The target is PCF11 from Saccharomyces cerevisiae.

Target sequence: MDHDTEVIVKDFNSILEELTFNSRPIITTLTKLAEENISCAQYFVDAIESRIEKCMPKQKLYAFYALDSICKNVGSPYTIYFSRNLFNLYKRTYLLVDNTTRTKLINMFKLWLNPNDTGLPLFEGSALEKIEQFLIKASAAALE

Starting antibody Fv, numbered sequentially along each chain: VH: EVQLQQSGAELVKAGASVKLSCPASGLNFEFRSFHWVKQRPEQGLEWIGRIFPSDGNTKFDPKFQGKATITADTSSNTAYLQLSSLTSEDTAVYYCARIAGWGFGYWGQGTTLTVSS VL: DIQMTQSSSSFSVSLGDRVTITCKATEDISNKLAWYQQKPGSAPRLLISGATSLQTGVPSRFSGSGSGKDYTLSITSLQTEDVATYYCQQANKLPLTFGGGTKLEIK

In silico complex, binder last:
Amino acid sequence: MDHDTEVIVKDFNSILEELTFNSRPIITTLTKLAEENISCAQYFVDAIESRIEKCMPKQKLYAFYALDSICKNVGSPYTIYFSRNLFNLYKRTYLLVDNTTRTKLINMFKLWLNPNDTGLPLFEGSALEKIEQFLIKASAAALE
Amino acid sequence: EVQLQQSGAELVKAGASVKLSCPASGLNFEFRSFHWVKQRPEQGLEWIGRIFPSDGNTKFDPKFQGKATITADTSSNTAYLQLSSLTSEDTAVYYCARIAGWGFGYWGQGTTLTVSS
Amino acid sequence: DIQMTQSSSSFSVSLGDRVTITCKATEDISNKLAWYQQKPGSAPRLLISGATSLQTGVPSRFSGSGSGKDYTLSITSLQTEDVATYYCQQANKLPLTFGGGTKLEIK
């Protein structure tokens, strides 16, 4: 990683650590950095995925909102890069968070199924089908 | 095993209506969009429209607005395409398809519609 | 509406050839491009989605590339079973639209 990339990625991580609540200004700033620095895309994806895994359960949803904003507003390559680990991140987060947060994760997933009226999902591949199957199982287990 | 088993060939008079069916099995029916595609003989593929079976929401190519109606029945896992005021231009094979990611990963075998004068 | 243009309607090809089929959109489609193979009497079959993602069960001699408005499907070492018509399709904006098709024929 060259020096300019290190500075940009360090700034991104610093801003991401401030995302301790549902902050529209912070999410907008992260989204704009992601748009302006496509060459750093894999580093930004890694940063957000690490934040989701490491932060407090209450804060995990806000990192997912950053993921959501970047995928919706910037698109490629983020929709491809995030899709690779999306199911595992979503599943692990869902299992760790409270019911209020789970409801918001489910609502976000439903919006991913048809973001722009085309009938095609936000993410390529099978990640959303895996999440759906997981949620069906989790819902059935909760009712028993 | 995923299957989209479309209804059989239709011979219908000009001016009439027809309703084509696409029963689906082995896949999620309610929360993935189903699409209809037209192919006239020796011609390319033309998207008609799509439905989300969970809420019945539809979208159409403007060229098919007023010609095509798309419905779904979640109790039988079947999507439908109805074509009205048939003309010779409606003679084609009609495919149903379900998405898989950013493409139509599942296709029916097609229903041949012939419109006679 | 986004128009999809495949520059060649047909190719005469030989077994073992490398074949490149091009597809051009009238506006940026953000890699939301699919490639289909269709044989006479059969439904189209999805080969590639998202411009580059090879579908399960599709031979590795098929590959997709491109971005923005310009996309290609490549077949290395053409086989007899690859004789078909190939369509591109954009999935970025309604109405969804297909290219006119490119037919491969063995000479």

All structures and outcomes here are computed from predicted interfaces rather than measured.

What happens on changing heavy-chain Gly101 to Thr and light-chain Ser49 to Ile?

Result: The mutant scores far below the parent sequence and is dropped. Gly101 grazed the target around Pro121, and Ser49 hydrogen-bonded to target Glu124. Isoleucine cannot supply that bond, but with no reliable pose the cause is uncertain.

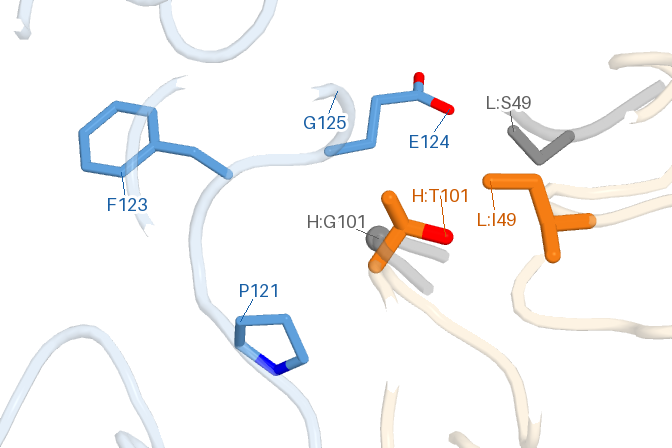
Heavy-chain Gly101 to Thr and light-chain Ser49 to Ile near target Glu124, with old side chains gray, new ones orange and target residues blue. Only one of the repeated predictions is pictured each time, with dashes for its possible hydrogen bonds; only those that persist from model to model count as bonds in the text.

How do heavy-chain Arg32 to Glu and light-chain Ser49 to Ala fare?

Result: Computed binding falls sharply, and neither change is kept. Arg32 formed a salt bridge with target Glu132. The mutant cannot be placed confidently; glutamate may repel this acidic patch, while alanine lacks the hydroxyl that bonded to target Glu124.

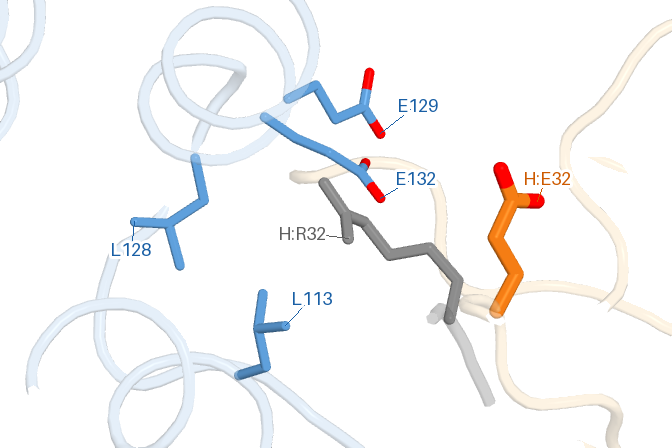
Heavy-chain Arg32 to Glu, overlaid on the earlier pose near target Glu129 and Glu132.

What about heavy-chain Ile99 to Arg and Trp102 to Tyr?

Result: The pair is predicted to be strongly deleterious and is discarded. Ile99 rested against target Leu120 and Pro121, while Trp102 covered target Thr79 and Pro121 through Glu124. No trustworthy pose emerges, though a charge at 99 plausibly suits those nonpolar neighbors poorly.

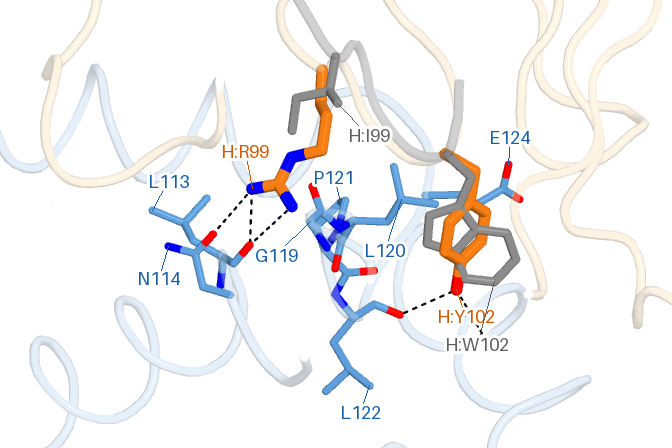
Heavy-chain Ile99 to Arg and Trp102 to Tyr, with target Leu120, Pro121 and Leu122.

What follows from heavy-chain Gly101 to Ile and light-chain Gly50 to Asn?

Result: This is expected to reduce affinity greatly, so the parent sequence stays. The Gly50 backbone hydrogen-bonded to target Glu124, which Gly101 also brushed. The mutant's placement is too uncertain for contacts to explain the loss.

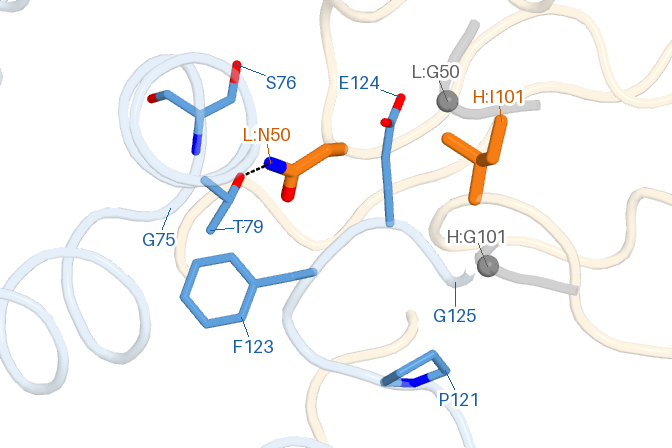
Heavy-chain Gly101 to Ile and light-chain Gly50 to Asn, with target Ser76 and Glu124.

How does the design respond to heavy-chain Asn28 to Pro and Ser33 to Pro?

Result: Computed binding goes down, and the mutant is set aside. The prolines still touch target Glu132 and Gly119, respectively, but Ser33's hydrogen bond to the Gly119 backbone disappears. Heavy-chain Arg98 loses its salt bridge to target Glu129, and light-chain Ser49 and Gly50 lose their bonds to target Glu124. A new bond from heavy-chain Trp102 to the target Leu122 backbone apparently cannot compensate.

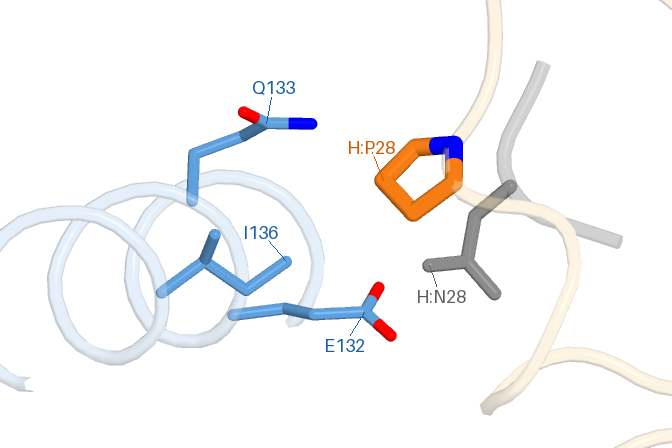
Heavy-chain Asn28 to Pro beside target Glu132.

What is the effect of heavy-chain Gly101 to Ser and Trp102 to Arg?

Result: The pair is predicted to be roughly neutral and is not retained. Ser101 adds a hydrogen bond to target Glu124. Arg102 preserves much of tryptophan's packing but bonds to target Thr79 and the Leu122 backbone instead of Pro121 and Glu124. Gains and losses may balance.

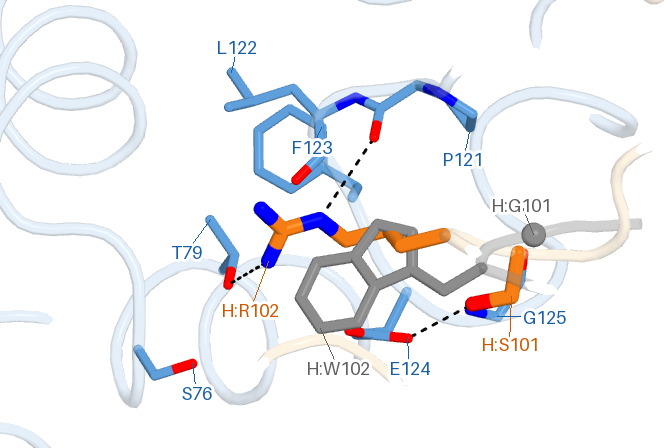
Heavy-chain Gly101 to Ser and Trp102 to Arg, with target Thr79, Leu122 and Glu124.

What happens with heavy-chain Gly101 to Asp and light-chain Leu94 to Val?

Result: The mutant scores above the parent sequence and replaces it. Asp101 makes no persistent contact, and Val94 touches target Asp117 and Thr118 as leucine did, so neither directly explains the gain. The pose shifts: heavy-chain Arg50 gains a salt bridge to target Asp117, and heavy-chain Trp102 a hydrogen bond to the target Leu122 backbone. These may outweigh the salt bridges lost from heavy-chain Arg32 and Arg98 to target Glu132 and Glu129.

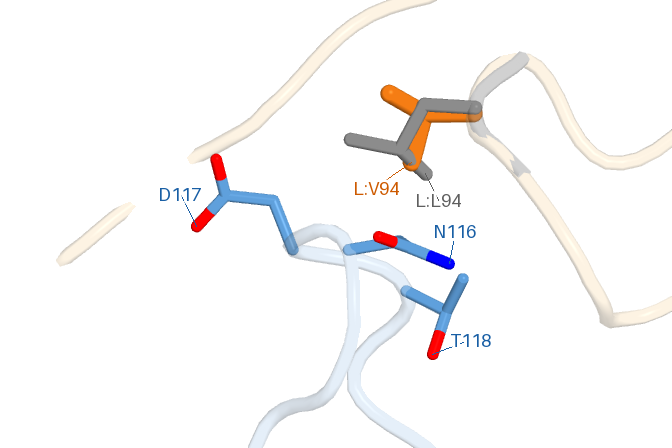
Light-chain Leu94 to Val near target Asp117 and Thr118, with the old binder overlaid on the new pose.

How do heavy-chain Phe31 to Ile and light-chain Asn31 to Ala fare?

Result: Computed binding is about level, and the parent sequence stands. Phenylalanine lay against target Glu129 and Glu132; isoleucine meets Leu113, Leu128 and Glu129. Alanine trades a hydrogen bond to the target Val74 backbone for contact with target Ser76. Nonpolar packing may offset the lost bond.

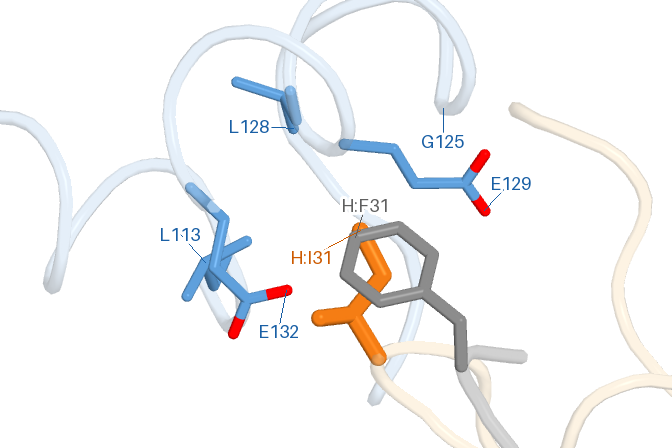
Heavy-chain Phe31 to Ile, with target Leu113, Leu128 and Glu129.

What about heavy-chain His35 to Ser and light-chain Ser53 to Asp?

Result: These changes are predicted to weaken binding greatly and are dropped. His35 skimmed target Thr118 through Leu120, and Ser53 hydrogen-bonded to target Ser76. Lost support for the binder's loops or a disrupted bond could matter, but there is no dependable pose to show either.

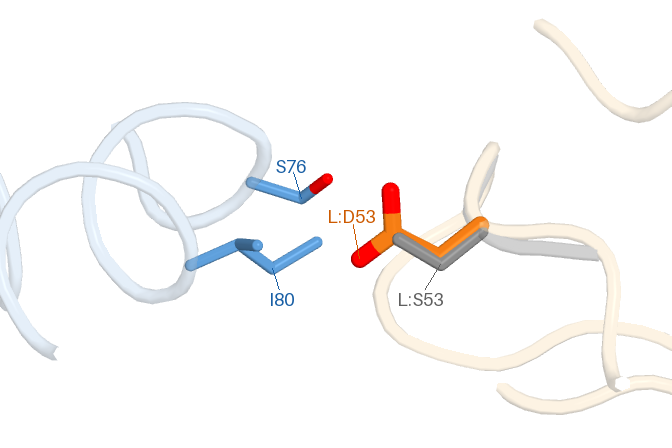
Light-chain Ser53 to Asp, overlaid on the earlier pose near target Ser76 and Ile80.

What comes of heavy-chain Lys59 to Arg and light-chain Ser30 to Thr?

Result: The mutant scores about even with the parent sequence, which stays. Arginine keeps the salt bridge to target Asp117, and threonine keeps the contact with target Asn73. Similar chemistry seems to do the same job.

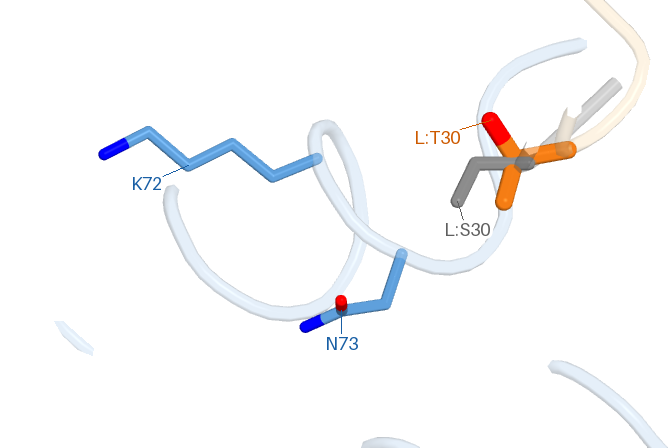
Light-chain Ser30 to Thr beside target Lys72 and Asn73.

How does the design respond to heavy-chain Ile99 to Met and light-chain Asn92 to Tyr?

Result: Computed binding drops steeply, and both changes are discarded. Methionine reaches target Gly119 and Leu120 but gives up Pro121. Tyr92 only grazes the target, losing a backbone hydrogen bond to its Asn116, and light-chain Asn31 loses its bond to target Val74. Either change could be responsible, despite new light-chain contacts with target Thr118 and Leu120.

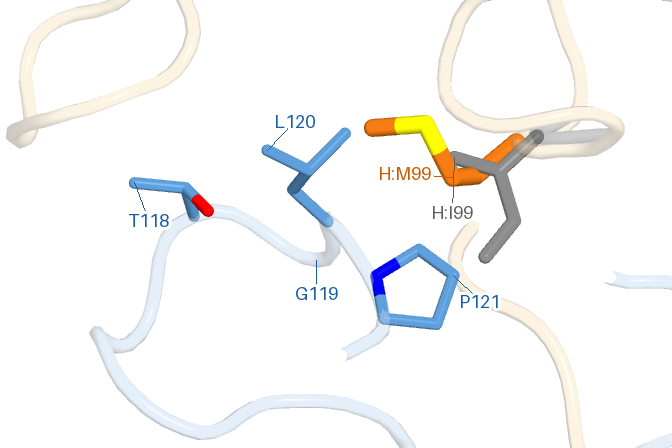
Heavy-chain Ile99 to Met near target Leu120 and Pro121, with the old binder overlaid on the new pose.

What follows from heavy-chain Asn28 to Glu and Arg50 to Gln?

Result: The mutant scores far below the parent sequence and is not kept. Gln50 bonds to the target Thr118 backbone, forfeiting arginine's salt bridge and hydrogen bond to target Asp117. Position 28, previously scarcely in contact, now puts a negative charge beside target Glu132. The pose shifts, restoring the salt bridges of heavy-chain Arg32 and Arg98 seen at the start but bringing heavy-chain Asp55 near target Asp117. Poorer charge matching probably contributes.

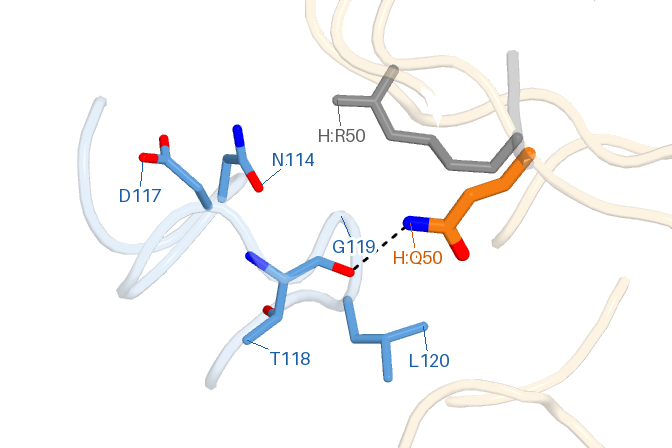
Heavy-chain Arg50 to Gln beside target Asp117 and Thr118.

What is the effect of heavy-chain Trp102 to Phe and light-chain Ser30 to Pro?

Result: The pair is expected to enhance affinity and enters the parent sequence. Phenylalanine still lies against target Leu122, Phe123 and Glu124, without tryptophan's hydrogen bonds or its reach to target Thr79 and Ile80. Proline keeps serine's contact with target Asn73 and adds Val74. A compact ring or a stiffer light-chain loop may help, but their contributions cannot be separated.

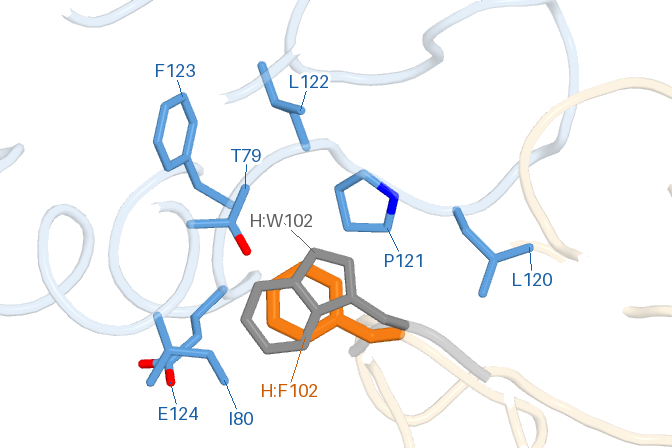
Heavy-chain Trp102 to Phe, with target Leu122, Phe123 and Glu124.

What happens with heavy-chain Phe31 to Asp and light-chain Gly50 to Val?

Result: Computed binding goes up, and both changes are kept. Val50 retains glycine's backbone hydrogen bond to target Ser76 and adds packing against Ser76 and Ile80, while light-chain Ala91 gains contact with target Leu120. Asp31 loses phenylalanine's packing and sits near the like charge of target Glu129. The added packing may outweigh that apparent cost, though neither change is tested alone.

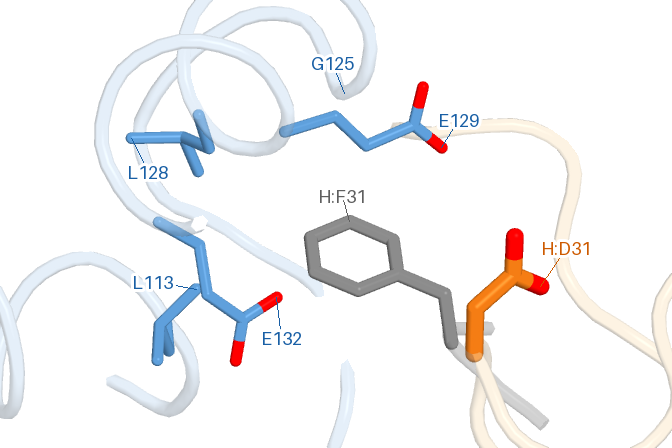
Heavy-chain Phe31 to Asp, with target Leu128, Glu129 and Glu132.

The best design carries heavy-chain Asp31, Asp101 and Phe102 with light-chain Pro30, Val50 and Val94. It scores far above the start, with a confidently predicted interface.

Final sequence: VH: EVQLQQSGAELVKAGASVKLSCPASGLNFEDRSFHWVKQRPEQGLEWIGRIFPSDGNTKFDPKFQGKATITADTSSNTAYLQLSSLTSEDTAVYYCARIADFGFGYWGQGTTLTVSS VL: DIQMTQSSSSFSVSLGDRVTITCKATEDIPNKLAWYQQKPGSAPRLLISVATSLQTGVPSRFSGSGSGKDYTLSITSLQTEDVATYYCQQANKVPLTFGGGTKLEIK

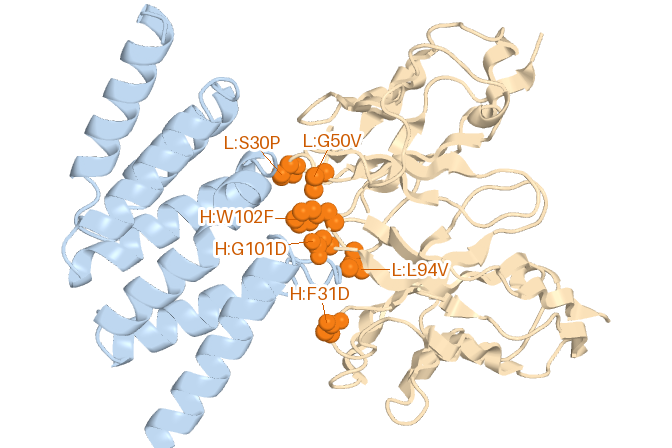
The final complex, with the target pale blue, the binder pale orange and changed side chains as orange spheres.

The predictions favor a binder that grips the target loop from Asn114 to Glu124. They suggest positive side chains at heavy-chain 50 and 59 beside target Asp117, a hydroxyl at heavy-chain 33 for the target Gly119 backbone, and nonpolar heavy-chain Ile99 against target Leu120. Heavy-chain 102 appears to need packing along target Leu122 to Glu124 more than hydrogen bonds. Heavy-chain 101 accepts small polar residues, and in the final model its aspartate bonds to the target Gly125 backbone. On the flanks, heavy-chain Arg32 pairs with target Glu129, while compact, nonpolar light-chain Pro30 and Val50 cover target Asn73, Val74, Ser76 and Ile80.

The predictions disfavor mutants that remove the charge of heavy-chain Arg32 or Arg50, replace heavy-chain Ile99 or His35, put Thr or Ile at heavy-chain 101, or put prolines at heavy-chain 28 and 33. The same holds for those replacing light-chain Ser49, Ser53 or Asn92. Because every change comes paired with another, these cautions apply most firmly to the combinations tried.